# A minibinder for a type I restriction enzyme R protein domain

The target is the type I restriction enzyme R protein N-terminal domain-containing protein from Thermodesulfobacteriota, possibly just one domain of it.

Target sequence: MMITCNCAETTCEIQDDAFKAERKAIRNFLVEKKGYLPEEIKELVPLVIEVGQKRLYTMIDLLVNVAEKPAIVIRINEGSVVSRERGTIAAARLISPDAQPPFCVQTNGEDFSIIDTITKKCISESLEGLPSRQEMLIFLNSFKPKPLTPKQIDVEKKILFFYDGVG

Starting binder, 71 residues: MSKELEELIKIFEEIAPSLPEKEREFAKRAVEILKKVGLTPKNIDALREAFSRVQVRGDDSAYDDFEKKFQ

Folding the sequences together gives this model.
Amino acid sequence: MMITCNCAETTCEIQDDAFKAERKAIRNFLVEKKGYLPEEIKELVPLVIEVGQKRLYTMIDLLVNVAEKPAIVIRINEGSVVSRERGTIAAARLISPDAQPPFCVQTNGEDFSIIDTITKKCISESLEGLPSRQEMLIFLNSFKPKPLTPKQIDVEKKILFFYDGVG
Amino acid sequence: MSKELEELIKIFEEIAPSLPEKEREFAKRAVEILKKVGLTPKNIDALREAFSRVQVRGDDSAYDDFEKKFQ
Repeated sequence: MMITCNCAETTCEIQDDAFKAERKAIRNFLVEKKGYLPEEIKELVPLVIEVGQKRLYTMIDLLVNVAEKPAIVIRINEGSVVSRERGTIAAARLISPDAQPPFCVQTNGEDFSIIDTITKKCISESLEGLPSRQEMLIFLNSFKPKPLTPKQIDVEKKILFFYDGVG
Repeated sequence: MSKELEELIKIFEEIAPSLPEKEREFAKRAVEILKKVGLTPKNIDALREAFSRVQVRGDDSAYDDFEKKFQ
């Protein structure tokens, strides 16, 4: 979602141009090959956090919901996928701290890391490793993640700042 | 020391109490390395990768690999 005021100069417009083709390819795969519903996929979702007196404006490239439950967080960056994985876990946890999505994905458009958000374990290096929407719907019926405690939220914010807010 | 490096050090010091002892000790050594070699996009990305390799991939050698790279 674009920021309404001064959107022409916002981070969303610049980032959209940077990975637009990659985001479209991933979205098409989810819809056409895995059965996810286009209306359940949100793009360029803002994530704003505060660490001390610093504020970080970052975002999630694709947020996939299934029946109003968060299911998959996807972030796209250039470079090494491995180098960004822990940051994307933090983003996935923070976008929905009371009900985290079961999976998150870190990618540069060519390489992929599919990660269990709760355990932090990389479970696949291909988008094929994601559940279909039908499998996800069944999985989410019994998926009961514990809400993050305030201390856990604080730690994830600092980790995300380390990955997105420094340098 | 640059302002960006001071900010990184502060963030790492704030996370450290919430980390297991191994990560706390690594964070201390990583800060000392960065004070010597400087905070560049390449160096910070190498640190991010080491942290992810241990925490996400279970690659216990990643911290030592980072330190050897900058000896």

The site includes a helical stretch of the target from Val155 to Tyr163 and a polar region from Val82 to Arg86, with Lys120 nearby. The binder meets it with helices 1 and 3. All structures and binding changes here are computational predictions, not observations. Each design makes substitutions in the best design so far and is compared with it.

## Helix 3 and the target's charged surface

Glutamate in place of the binder's Gln55 is predicted to strengthen binding greatly. Glutamine hydrogen-bonds to target Arg86 and rests against it. Glutamate, similar in shape but negatively charged, keeps that packing and forms salt bridges with target Arg86 and Lys120. Matching these positive charges probably explains the gain, and Glu55 is carried forward.

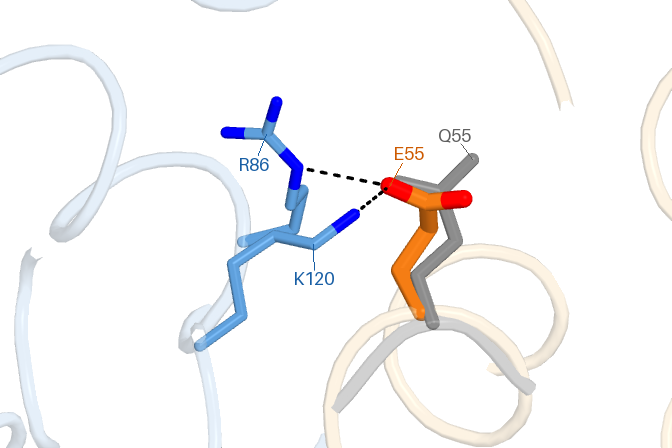
Glutamate (orange) in place of Gln55 (gray), with target Arg86 and Lys120 (blue). Here and below, any dashes link polar atoms that lie close in one sampled model; a bond that most other predictions lack is treated as absent in the text.

Aspartate in place of Glu14, with threonine in place of Arg48, gives a large predicted loss. Asp14 preserves the salt bridge to target Lys158. Arg48, despite lying near the like-charged target Arg84, hydrogen-bonds to the backbone of target Phe162, Tyr163 and Val166. The much shorter threonine still touches the aromatic residues but loses those bonds. That is a plausible cause, though this design alone cannot separate the substitutions. Neither is kept.

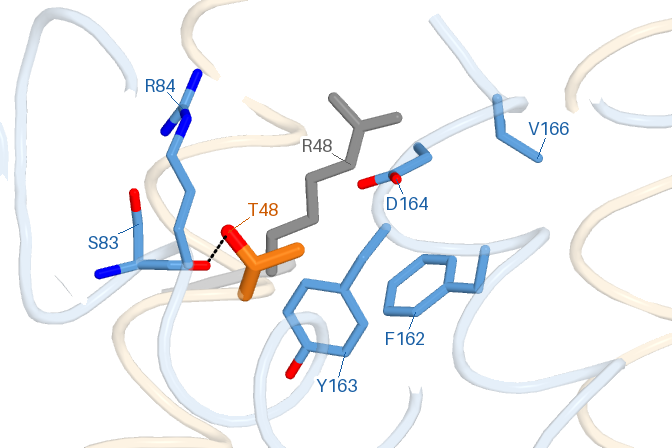
Threonine in place of Arg48, with target Arg84, Phe162, Tyr163 and Val166.

With tryptophan in place of Glu55, the design is expected to be a weaker binder. The ring lies against target Arg86 and Tyr163, but the salt bridges disappear, as does the contact between binder Phe51 and target Arg86. Aromatic packing apparently cannot make up for the charge, so Glu55 stays.

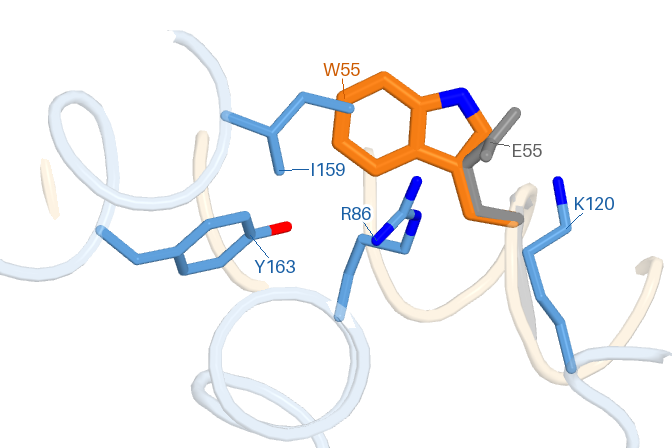
Tryptophan in place of Glu55, with target Arg86, Lys120 and Tyr163.

Histidine in place of Val56 and lysine in place of Arg57 leave predicted binding about the same. Valine sits against target Glu85 and Arg86, whereas histidine hydrogen-bonds to Glu85 and the backbone of Lys120. Lysine gives up arginine's salt bridges to target Glu85 and Glu125. The effects may cancel, or each may be small, and the pair is not adopted.

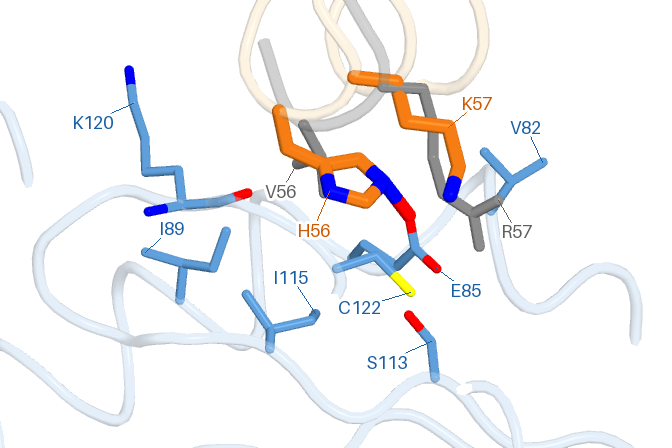
Histidine in place of Val56 and lysine in place of Arg57, with target Glu85, Lys120 and Cys122.

Leucine in place of Glu14, combined with aspartate in place of Glu55, is predicted to weaken binding sharply. Leucine still contacts target Lys158 but cannot pair with its charge. Asp55 retains the salt bridges to target Arg86 and Lys120, although its shorter reach may strain their geometry. The contacts do not settle which substitution is responsible, and both are dropped.

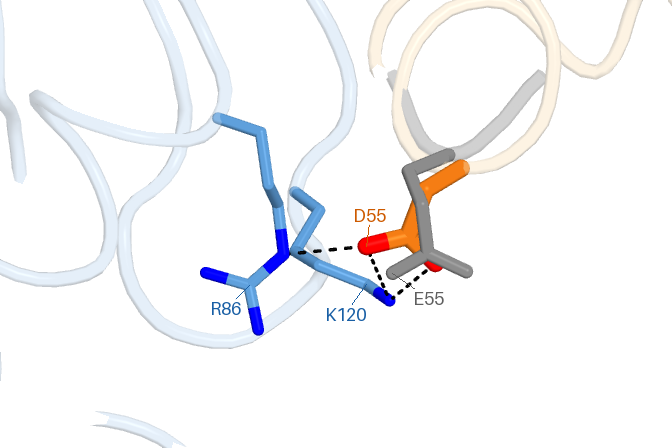
Aspartate in place of Glu55, with target Arg86 and Lys120.

Aspartate in place of Ser52 brings a predicted gain and is carried forward. Serine hydrogen-bonds to target Tyr163 and the backbone of Val82 and Arg86. Aspartate bonds along the target backbone from Ser83 to Arg86 and adds packing against Val82 and Glu85. Backbone NH groups at the start of a helix often need acceptors, so a snug, short polar side chain may suit this spot, even beside the target's negative Glu85.

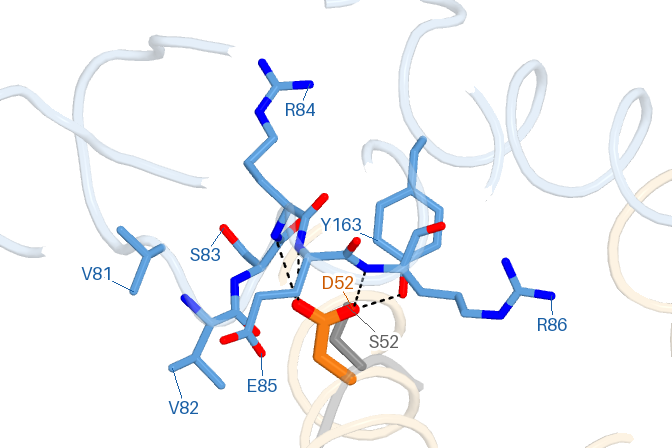
Aspartate in place of Ser52, with target Val82 through Arg86 and Tyr163.

## Helices 1 and 2, and the rim of the site

The design with isoleucine in place of Ala16 and glutamine in place of Glu23 outperforms the best design so far in silico, and both are kept. Neither position touches the target steadily, before or after. Elsewhere, binder Phe51 gains contact with target Ile159, while binder Asp52 loses some backbone hydrogen bonds. A shift in the binder's own packing is possible, but the contacts do not explain the gain.

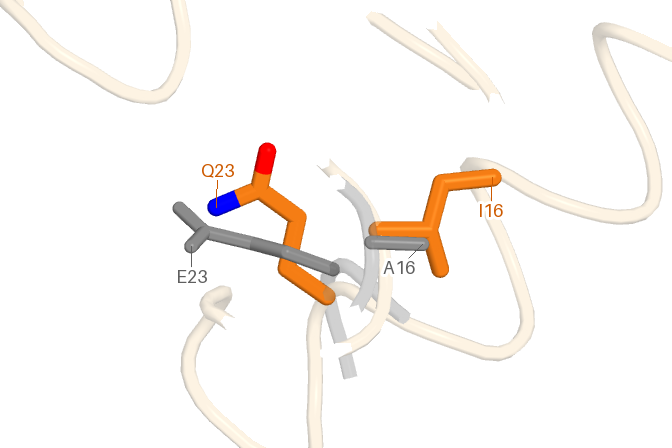
Isoleucine in place of Ala16 and glutamine in place of Glu23, with no target residue close enough to show.

Lysine in place of Leu5 makes no appreciable predicted difference and is not kept. Either side chain only grazes target Val166, so the position probably contributes little.

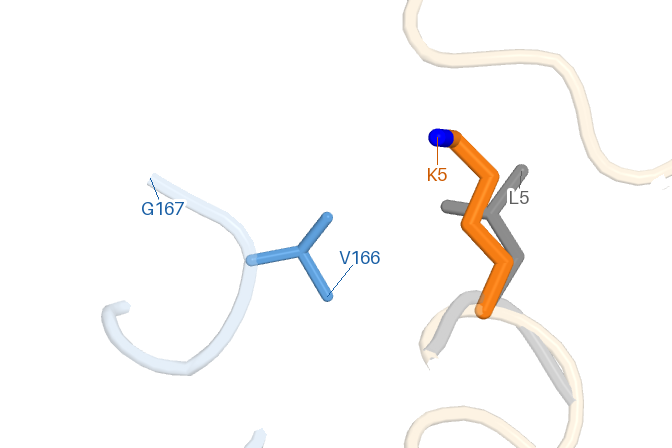
Lysine in place of Leu5, with target Val166 and Gly167.

Predicted binding also holds level with serine in place of Glu14 and histidine in place of Glu49. Serine touches target Lys158 without the salt bridge. Glu49 rests on target Ser83, whereas histidine hydrogen-bonds to it and leans on Val82. This may be an even trade between peripheral contacts, and neither substitution is retained.

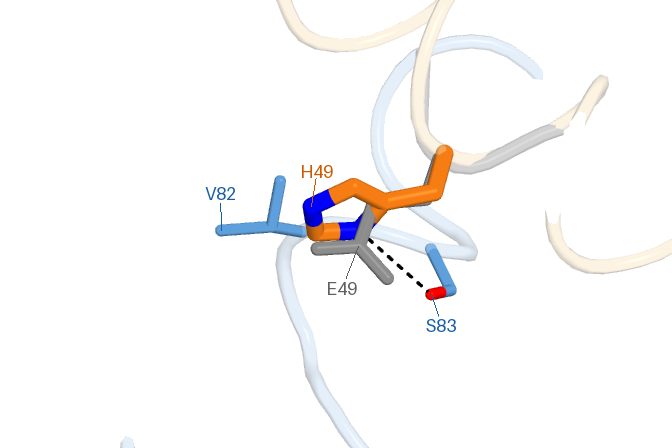
Histidine in place of Glu49, with target Val82 and Ser83.

## The middle of helix 3

Tyrosine in place of both Leu47 and Asp52 produces a large predicted loss. Tyr47 contacts target Phe162, as leucine does. Tyr52 still lies against target Val82 and Glu85, but exchanges aspartate's bonds to the target backbone for a bond to the Glu85 side chain. Lost backbone bonding or excess bulk at either position could be responsible, and the pair is discarded.

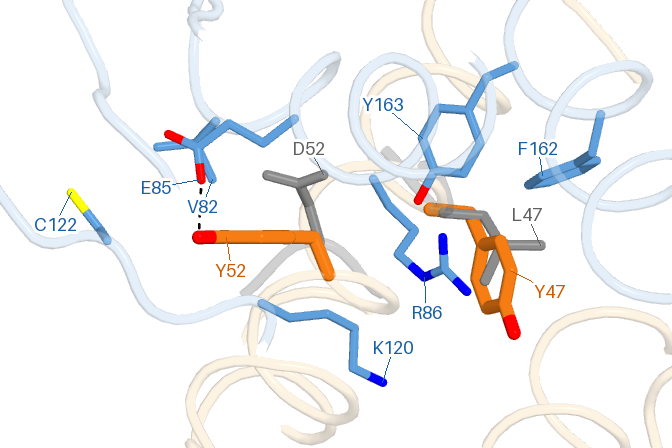
Tyrosine in place of Leu47 and Asp52, with target Val82, Glu85, Arg86 and Phe162.

Threonine in place of Asp52 is expected to bind about equally well. It keeps the packing on target Val82 and Glu85 and hydrogen-bonds to Tyr163 and the Arg86 backbone. Negative charge therefore seems unnecessary here. Aspartate and threonine both combine this packing with backbone bonding, whereas serine lacks the former and tyrosine the latter. Asp52 remains.

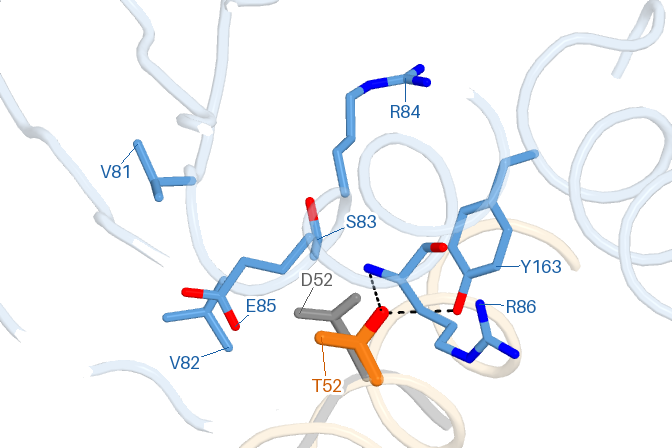
Threonine in place of Asp52, with target Val82, Glu85, Arg86 and Tyr163.

## Helix 1 along the target helix

Leucine in place of Phe12 leaves predicted binding essentially unchanged and is not adopted. Both contact target Phe162, which suggests that a nonpolar side chain suffices without an aromatic ring.

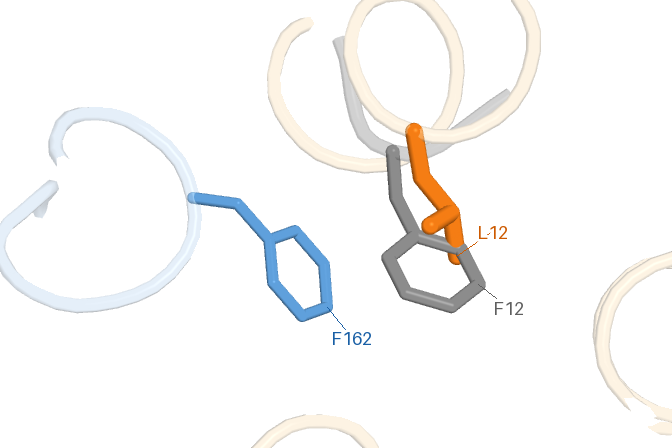
Leucine in place of Phe12, with target Phe162.

Leucine in place of Ile11 is likewise neutral in silico, so Ile11 stays. Each isomer nestles against target Val51, Lys158 and Phe161, and the position of the branch seems to matter little.

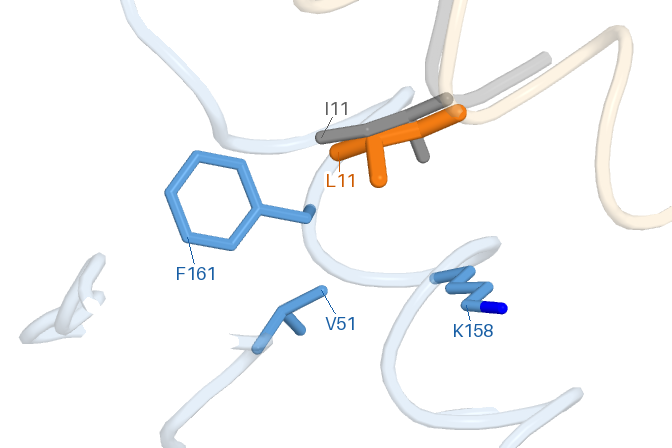
Leucine in place of Ile11, with target Val51, Lys158 and Phe161.

Aspartate in place of Glu14, now alone, has no clear predicted effect and is not kept. It touches target Lys158 but loses the salt bridge, which thus appears dispensable. This points to Thr48 as the likelier cause of the earlier loss with Asp14, although the binder has changed since then.

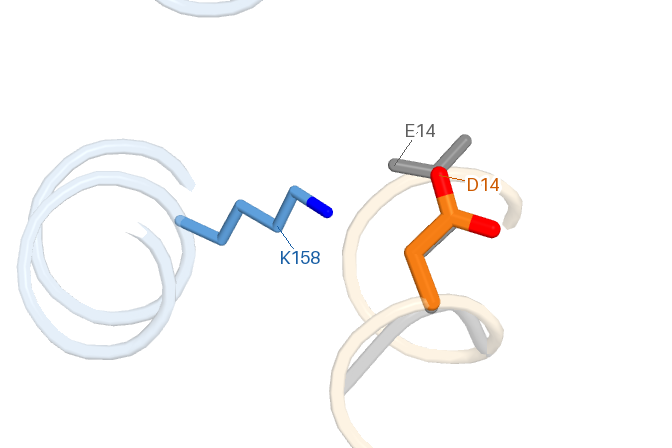
Aspartate in place of Glu14, with target Lys158.

With phenylalanine in place of Ile15, predicted binding is much the same. The ring keeps isoleucine's contacts with target Lys158 and Ile159 and also reaches Phe162. The added contact brings no evident benefit, and Ile15 stays.

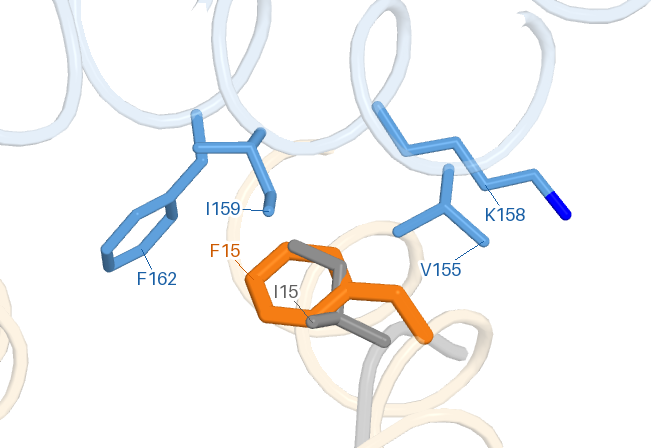
Phenylalanine in place of Ile15, with target Lys158, Ile159 and Phe162.

## The flanks of the interface

Proline in place of Glu4, with glutamine in place of Val56, underperforms in silico and is set aside. Position 4 only brushes target Val166 either way, but proline can disturb a helix. Gln56 keeps valine's contact with target Glu85 while shifting from Arg86 to Lys120, and binder Arg57 loses touch with target Cys122. Either substitution could account for the loss.

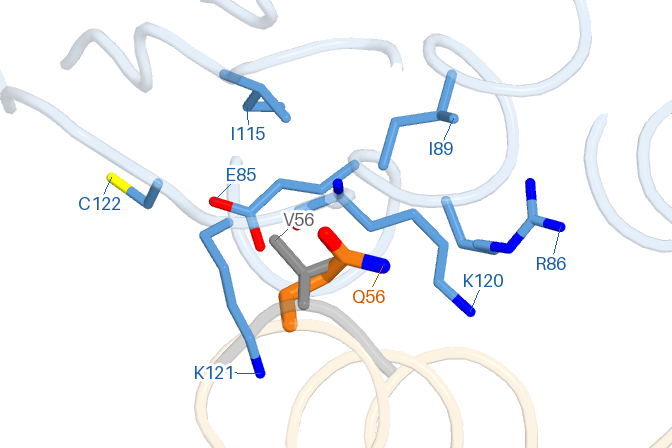
Glutamine in place of Val56, with target Glu85, Arg86, Lys120 and Cys122.

Leucine in place of Arg57 yields neither a predicted gain nor a loss, and is not retained. Arginine's salt bridges to target Glu85 and Glu125 vanish, and leucine makes no steady contact. Salt bridges exposed to water often contribute little, which may be the case here.

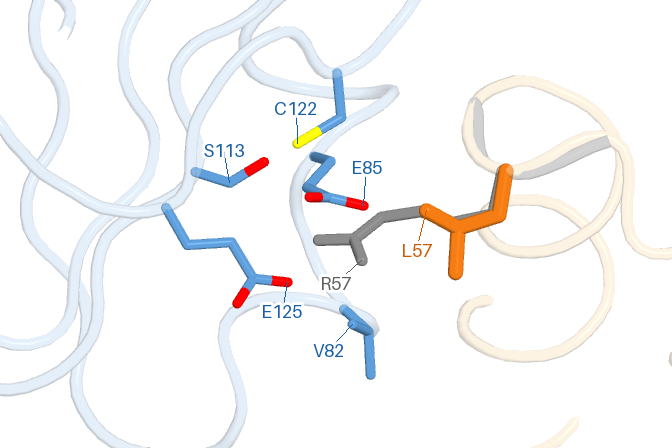
Leucine in place of Arg57, with target Glu85, Cys122 and Glu125.

Given tryptophan in place of Ile15 and tyrosine in place of Glu55, the design is expected to be a much weaker binder. Trp15 keeps contact with target Ile159 but leaves Lys158 for Tyr163. Tyr55 loses the salt bridges, leaving a backbone hydrogen bond with target Lys121. Binder Phe51 also loses its packing on target Arg86, Ile159 and Tyr163. Missing charge and crowding may both contribute, and neither substitution is kept.

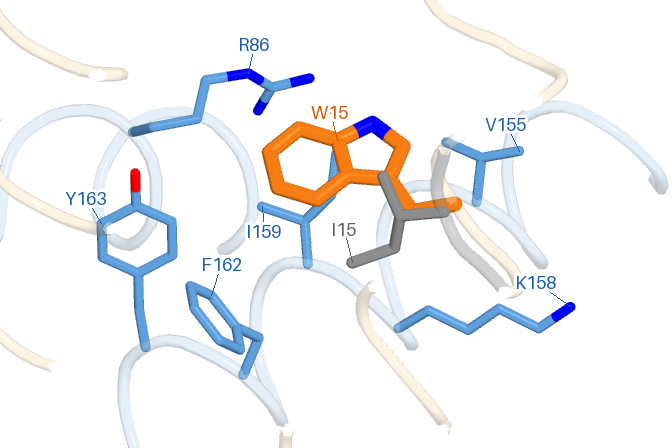
Tryptophan in place of Ile15, with target Lys158, Ile159 and Tyr163.

## The whole interface

The best design overall carries Ile16, Gln23, Asp52 and Glu55. It is predicted to bind far more strongly than the starting design, with a confidently modelled interface.

Final sequence: MSKELEELIKIFEEIIPSLPEKQREFAKRAVEILKKVGLTPKNIDALREAFDRVEVRGDDSAYDDFEKKFQ

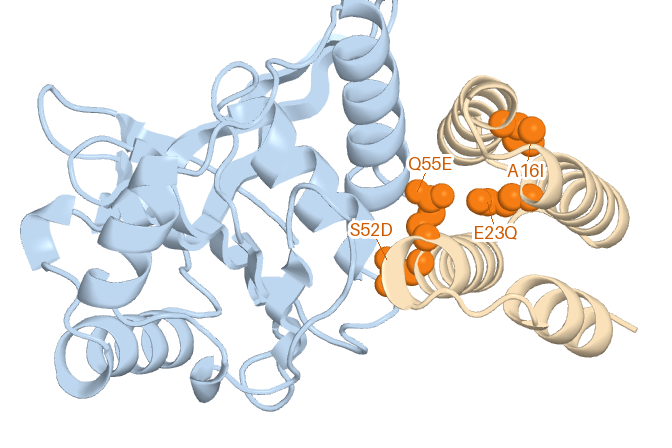
The final complex, with the target pale blue, the binder pale orange and the substituted side chains as orange spheres.

The predictions favor glutamate at binder position 55, paired with target Arg86 and Lys120, and a short polar residue at 52, aspartate or threonine, fitted against the target backbone near Arg86. They also support keeping Arg48, which bonds to the backbone around target Phe162, and the Ile16 and Gln23 pair, whose benefit is unexplained.

Nonpolar binder residues at 8, 11, 12, 15, 47 and 51 cover the target's Ile159, Phe161, Phe162 and Tyr163, and conservative substitutions at 11, 12 and 15 are tolerated. The salt bridges from binder positions 14 and 57 appear optional. The predictions argue against an aromatic residue at 55 and, less certainly because they come from paired substitutions, against shortening Arg48 or Glu55 or putting large rings at 47 and 52.